User: A tryptophan sits in a loop of my target, a DNA-binding helix-turn-helix protein from Pseudomonadota. How does my minibinder meet it?

Target: MQATTIGQRIKQKRKELHLTQADLAKKVQGVSHAAISQWETDITKPNAENLYDLSQIFKCDFVWLLRGEGENITPHKIENVTKIPVFRYDDLKNWDSTRIINHTETEYIMSEINHSEFAVAFNIIDDSMTPDFLVGDLIVIDPKVRPLPGEFVLARSGETTLFRKFKANELDLGNEQSFSLIPLNDDYASLSSSNHEIEIIGTMIEHRIYRRKR

Starting binder: GSPYEKYFPRYDVVLQTDEPEEIYEELRRRGFEAEKGKNIVIAHNVALGEALFLVAQFRERANITIRPYEPN

Modelled complex:
Amino acid sequence: MQATTIGQRIKQKRKELHLTQADLAKKVQGVSHAAISQWETDITKPNAENLYDLSQIFKCDFVWLLRGEGENITPHKIENVTKIPVFRYDDLKNWDSTRIINHTETEYIMSEINHSEFAVAFNIIDDSMTPDFLVGDLIVIDPKVRPLPGEFVLARSGETTLFRKFKANELDLGNEQSFSLIPLNDDYASLSSSNHEIEIIGTMIEHRIYRRKR
Amino acid sequence: GSPYEKYFPRYDVVLQTDEPEEIYEELRRRGFEAEKGKNIVIAHNVALGEALFLVAQFRERANITIRPYEPN
Repeated sequence: MQATTIGQRIKQKRKELHLTQADLAKKVQGVSHAAISQWETDITKPNAENLYDLSQIFKCDFVWLLRGEGENITPHKIENVTKIPVFRYDDLKNWDSTRIINHTETEYIMSEINHSEFAVAFNIIDDSMTPDFLVGDLIVIDPKVRPLPGEFVLARSGETTLFRKFKANELDLGNEQSFSLIPLNDDYASLSSSNHEIEIIGTMIEHRIYRRKR
Repeated sequence: GSPYEKYFPRYDVVLQTDEPEEIYEELRRRGFEAEKGKNIVIAHNVALGEALFLVAQFRERANITIRPYEPN
């Protein structure tokens, strides 16, 4: 058995997980792509905190990673994407003060698009936003993103959850700024925040279209 | 900032749990204002979309109730 270097063991595990050096750098906090390259070529050595983080990412023995001794146990996984939970509109119906959203299992989608860690996703359920948004399409909503006029939002009005275009209303003297929720399908009514209680859940940051539907 | 801030409702997320310390620390690391008790953690002043995220994150570790935030 030939001895390997820390750099060689890092490269071995990274390749077993099908990660690029950039992918690995994203998983190791405070570490650049260039730092990974220098480790793997034995130009520099990771510090103890880096090795611990790597052992957790690689799911291998810290001592093996550090010294090449002990168990080299890695289940093969692809972990270079962020998970976003998927909800249904019905999950929001009884959102008032004492209700618990009951899912036996949370569904997730994978995303590499920049978003806050609080992003959530929904499937389009009706034709109120045709032709641009079709039933079965998926939208990603970021509650940390405040909408600009012309962007799209998920909102509640009473027990109804609506996905609509956000339109700023003209400002009246002495009145607060209001907005309207505009369906793209003309067969559906617009709502105004001046006439309805509206609660914004967040702004759409991603729209996924599945052209081959079953 | 935004002139629309009042349309982003705020909630308390109440988590009844047998691991209150762990959940409390996870909430604090994410920047939530939180309070812990014997078998309970409350995340205060949480936007509706953030509350959805917390439900996904903690529903297998806590019984979750969402209630309106009371600022006074």

Advisor: The binder's second helix lies against that tryptophan, target W95, while its N-terminal loop runs past target F179 and I200. All structures here are computed, and each binding change reflects a model's rating of the interface rather than a measurement.

User: What about E5F+P9G+L48F+R59K? Binder E5 forms a salt bridge with target R146, P9 rests on E199, L48 on W95 and I201, and R59 hydrogen-bonds to T106.

Advisor: This mutant ranks worse than the start. F5 and G9 only graze their partners, F48 meets target L92, W95 and R156, and K59 bonds to T106 and the T104 backbone. The lost salt bridge may matter, but no substitution is isolated.

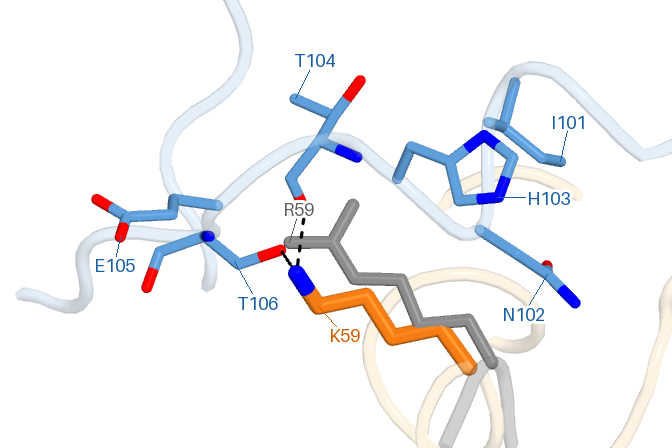
R59K near target T104 and T106, with the old side chain gray, the new one orange and target residues blue. Only one of the repeated predictions is pictured each time, with dashes for its possible hydrogen bonds; only those that persist from model to model count as bonds in the text.

User: And E5G+Y7K+E50K+R59E? Besides the E5 and R59 contacts, this involves binder Y7, on target F179, S193 and I200, and helical E50, on F118, P143 and K144.

Advisor: Predicted affinity falls sharply, and the model cannot place the binder reliably. Removing an aromatic ring and putting a positive charge beside target K144 are both plausible causes.

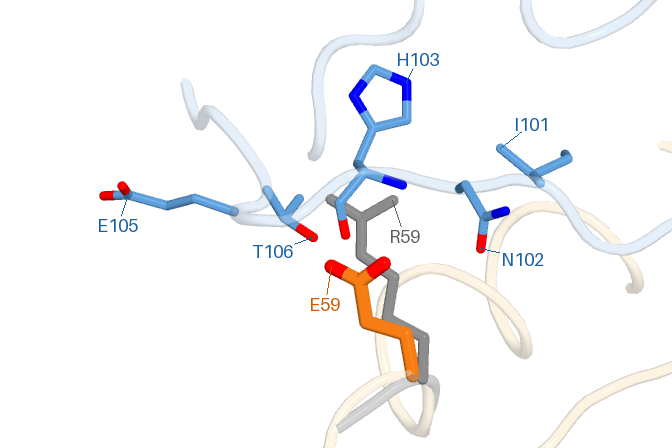
R59E overlaid on the earlier pose, near target H103, E105 and T106.

User: What does L48S do alone, where the leucine lies against target W95 and I201?

Advisor: It ranks about level with the start. Serine keeps both neighbors and adds a hydrogen bond to target E199, perhaps offsetting the smaller hydrophobic surface.

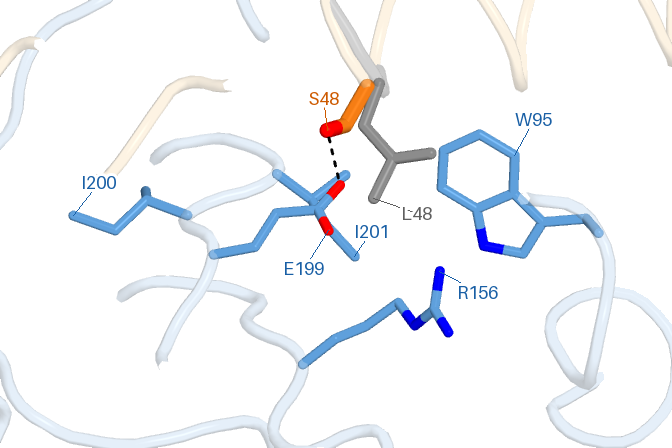
L48S among target W95, E199 and I201.

User: How about I64L, on a binder strand that just brushes target R99 and I100?

Advisor: Predicted affinity holds steady. Leucine brushes the same residues, as expected for a similar side chain at the margin.

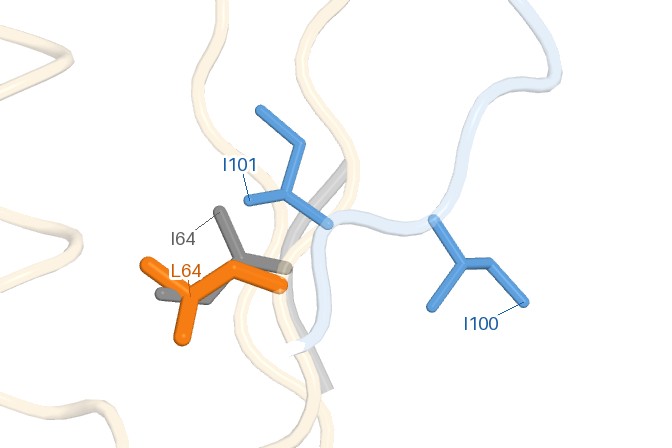
I64L near target I100 and I101.

User: And A47L? That alanine, in the loop before the second helix, has no consistent target contact.

Advisor: It is a predicted gain, and this mutant becomes the current lead. L47 reaches target P143, K144 and R146, though only lightly. Extra nonpolar cover may help, but such faint contacts don't fully explain the result.

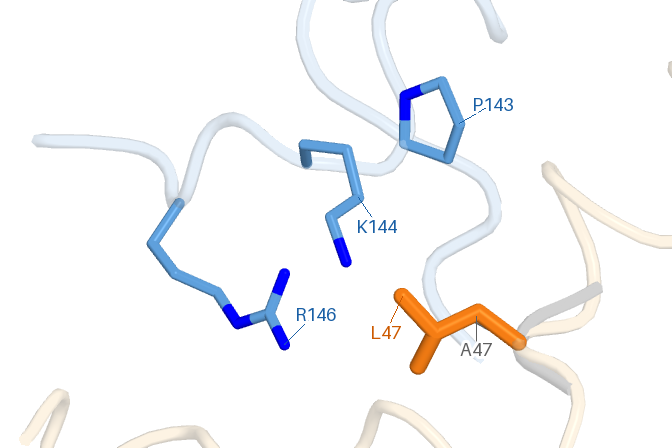
A47L beside target P143, K144 and R146.

User: What happens with Y7F+F8P+R30L+T65L? Binder Y7 lies on target F179 and I200 and bonds to S193, F8 covers R146, P147 and I200, R30 meets E117 and F118, and T65 has no stable partner.

Advisor: The mutant ranks far below the current lead, with no trustworthy binding arrangement. Proline removes a ring and may distort the backbone next to position 7's hydrogen bonding with target I200, though the other substitutions could contribute.

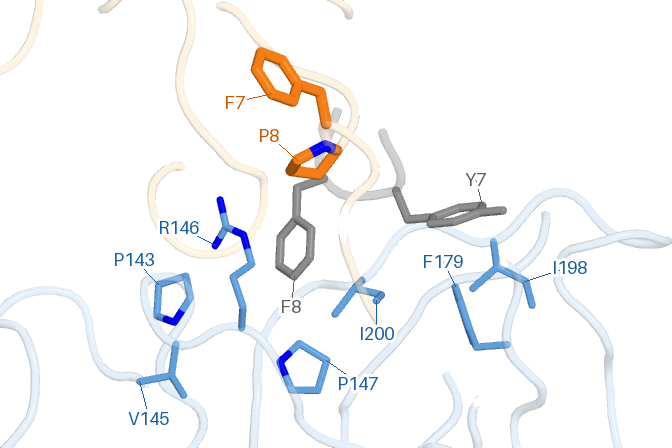
Y7F and F8P overlaid on the earlier pose, near target R146, P147, F179 and I200.

User: What about Y7H+F8Y+R30L+F53W? Binder Y7, F8 and R30 start with those same contacts, and helical F53 touches target P85, E117 and F118.

Advisor: This is predicted to improve binding, so all four join A47L in the current lead. H7 keeps target F179 and I200 and bonds to the I198 backbone, while Y8 covers R146 and I200. L30 gives up the E117 salt bridge but stays on F118. W53 retains P85 and F118 and bonds to the E117 backbone, something phenylalanine's ring cannot do. The new hydrogen bonds may help, but the credit belongs to the set.

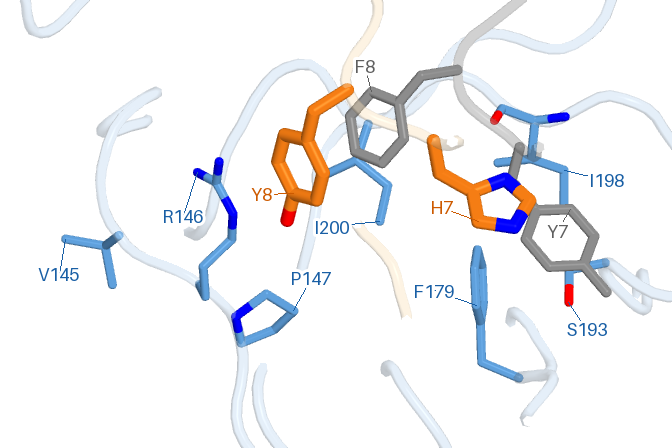
Y7H and F8Y near target R146, F179, I198 and I200.

User: And Y8V+R29E+E50Y+T65S? Binder Y8 rests on target R146 and I200, E50 on F118 and P143, T65 grazes S97, and R29 makes no regular contact.

Advisor: The predicted loss is large, and the model finds no dependable placement. Valine may leave target I200 less covered, or tyrosine may crowd F118 and P143.

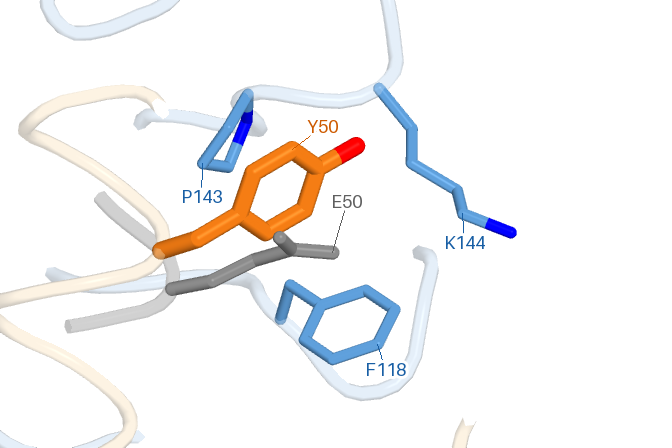
E50Y beside target F118, P143 and K144.

User: How does E21M+L30V+F32L+R59M fare? Binder E21 has no lasting partner, L30 and F32 lean on target F118, and R59 now touches H103 and bonds to its backbone.

Advisor: It ranks worse. M21 stays out of contact, V30 and L32 still reach target F118, and M59 touches H103 without the hydrogen bond. That missing bond or the smaller side chains around F118 could be responsible.

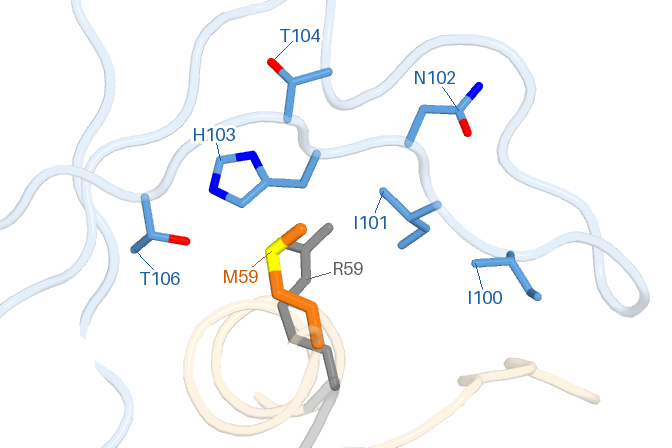
R59M near target H103, T104 and T106.

User: What about P9K, where the loop proline sits against target E199?

Advisor: The ranking barely moves. Lysine keeps that contact and adds a salt bridge to target E197. Surface charge pairs often gain little over their interactions with water, which may apply here.

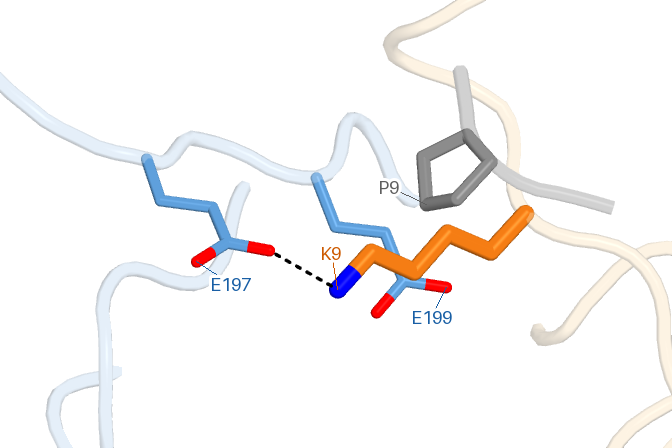
P9K beside target E197 and E199.

User: And E50D? The glutamate lies against target F118 and P143.

Advisor: Predicted affinity drops steeply. Aspartate keeps target F118 and forms a salt bridge with K144, but loses P143. Binder L30 also leaves F118, and Y11 loses its bond to target R156. With the charge unchanged, glutamate's extra length seems important for the fit, and aspartate's weaker preference for helices may contribute.

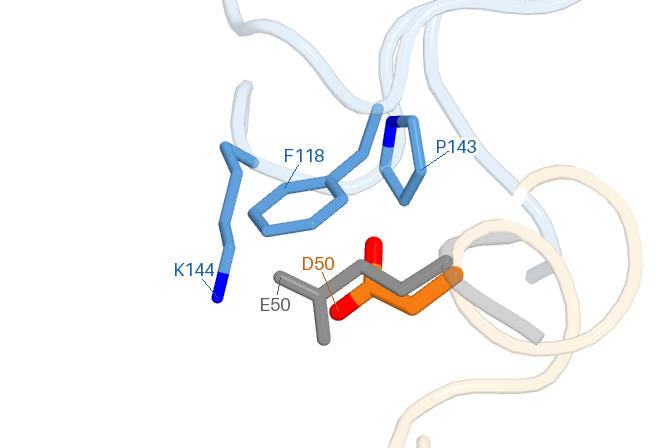
E50D among target F118, P143 and K144.

User: What does H7Y+L30F+N45D+Q57K do? Binder H7 contacts target F179, I198 and I200, L30 touches F118, and neither N45 nor Q57 has a steady partner.

Advisor: It ranks alongside the current lead, which stays. Y7 exchanges the bond to target I198 for one to S193, F30 remains on F118, D45 stays clear and K57 grazes Y108. Either histidine or tyrosine appears workable at position 7.

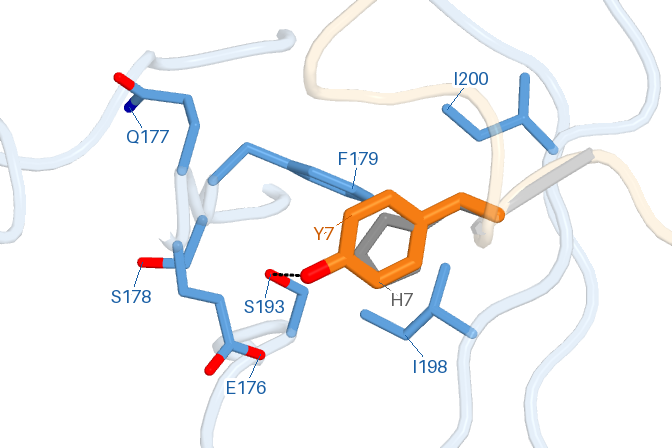
H7Y near target F179, S193, I198 and I200.

User: How about E60R, at a loop position without consistent target contact?

Advisor: There is no clear predicted change. Arginine pairs with target E105, while binder L47 slips off K144. Again, an added peripheral salt bridge seems to offer little.

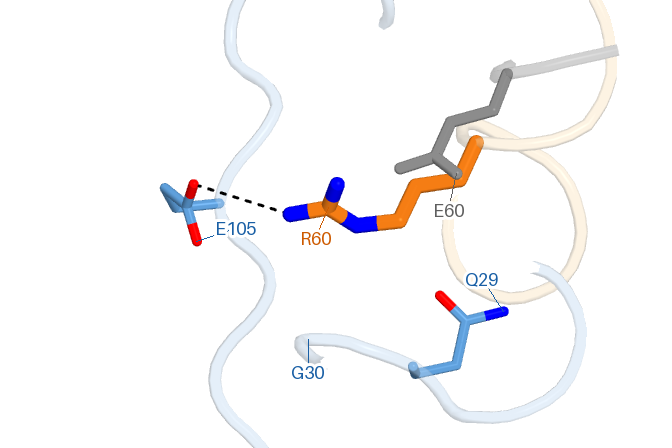
E60R with target Q29, G30 and E105.

User: And H7W+R29F+L48F+G49M? Binder H7 holds target F179, I198 and I200, R29 is uninvolved, L48 meets W95 and I201, and helical G49 skims F118, V120, P143 and I201.

Advisor: This is predicted to impair binding severely. W7 spreads onto target F166, Q177 and S178, while binder Y4 loses F166, Q177 and F179. F29 stays clear, F48 trades I201 for L92 and R156, and M49 presses into V120, F122, I141, P143 and I201. Tryptophan may displace Y4, and the larger helix residues may crowd the interface.

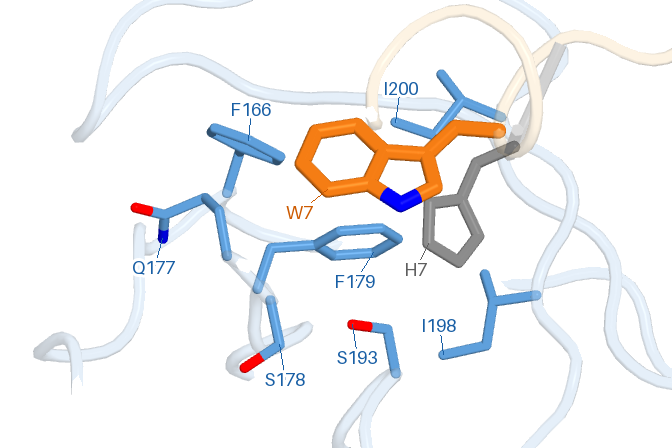
H7W among target F166, Q177, F179 and I200.

User: What about L52K? That leucine extends from the second helix onto target F87, L92 and W95.

Advisor: It ranks much worse, and no reliable complex emerges. The likely reason is that lysine brings a charge into a hydrophobic pocket, where shedding water is costly.

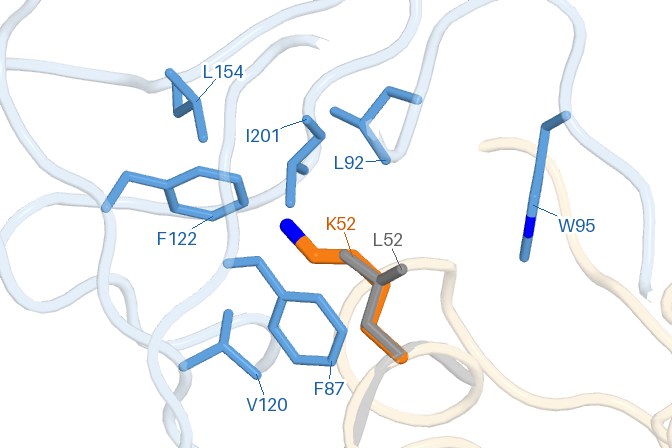
L52K overlaid on the earlier pose, among target F87, L92 and W95.

User: And T65S alone, where the strand threonine grazes target S97?

Advisor: Predicted affinity is essentially unchanged. Serine lightly touches target S97 and R99. This suggests that the large loss with Y8V+R29E+E50Y+T65S comes from the other substitutions.

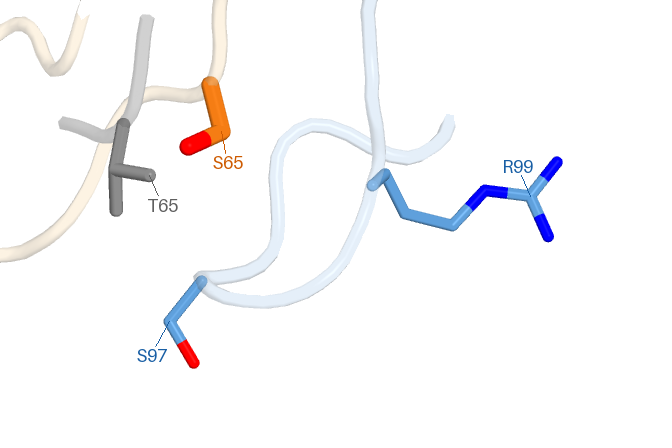
T65S near target S97 and R99.

User: Which design comes out best, and what does this target want?

Advisor: The best carries Y7H+F8Y+R30L+A47L+F53W. It ranks far better than the start, with a confidently predicted interface.

Final binder: GSPYEKHYPRYDVVLQTDEPEEIYEELRRLGFEAEKGKNIVIAHNVLLGEALWLVAQFRERANITIRPYEPN

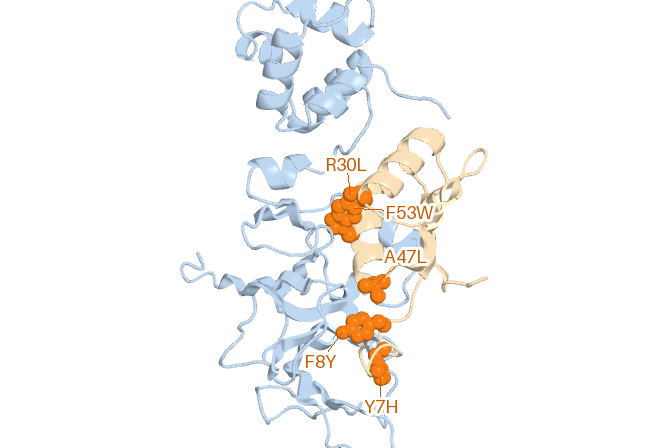
The final complex, with the target pale blue, the binder pale orange and side chains that differ from the start as orange spheres.

The predictions favor hydrophobic L52 against target F87, L92 and W95, and glutamate at binder position 50 against F118 and P143. These have the clearest support from single substitutions, along with leucine at 47 near target P143 and K144.

Combined substitutions suggest histidine or tyrosine at binder position 7, on target F179 and I200, and an aromatic ring at 8, over R146 and I200. They also support W53 and nonpolar side chains at 30 and 32 around target F118. Binder E5 and R59 are reasonable to keep, though neither is tested alone.

The predictions argue against lysine at binder position 52 and aspartate at 50 and, less certainly, against added bulk at 7, 48 and 49. Extra salt bridges from 9 or 60 and conservative changes at 64 or 65 bring no predicted benefit.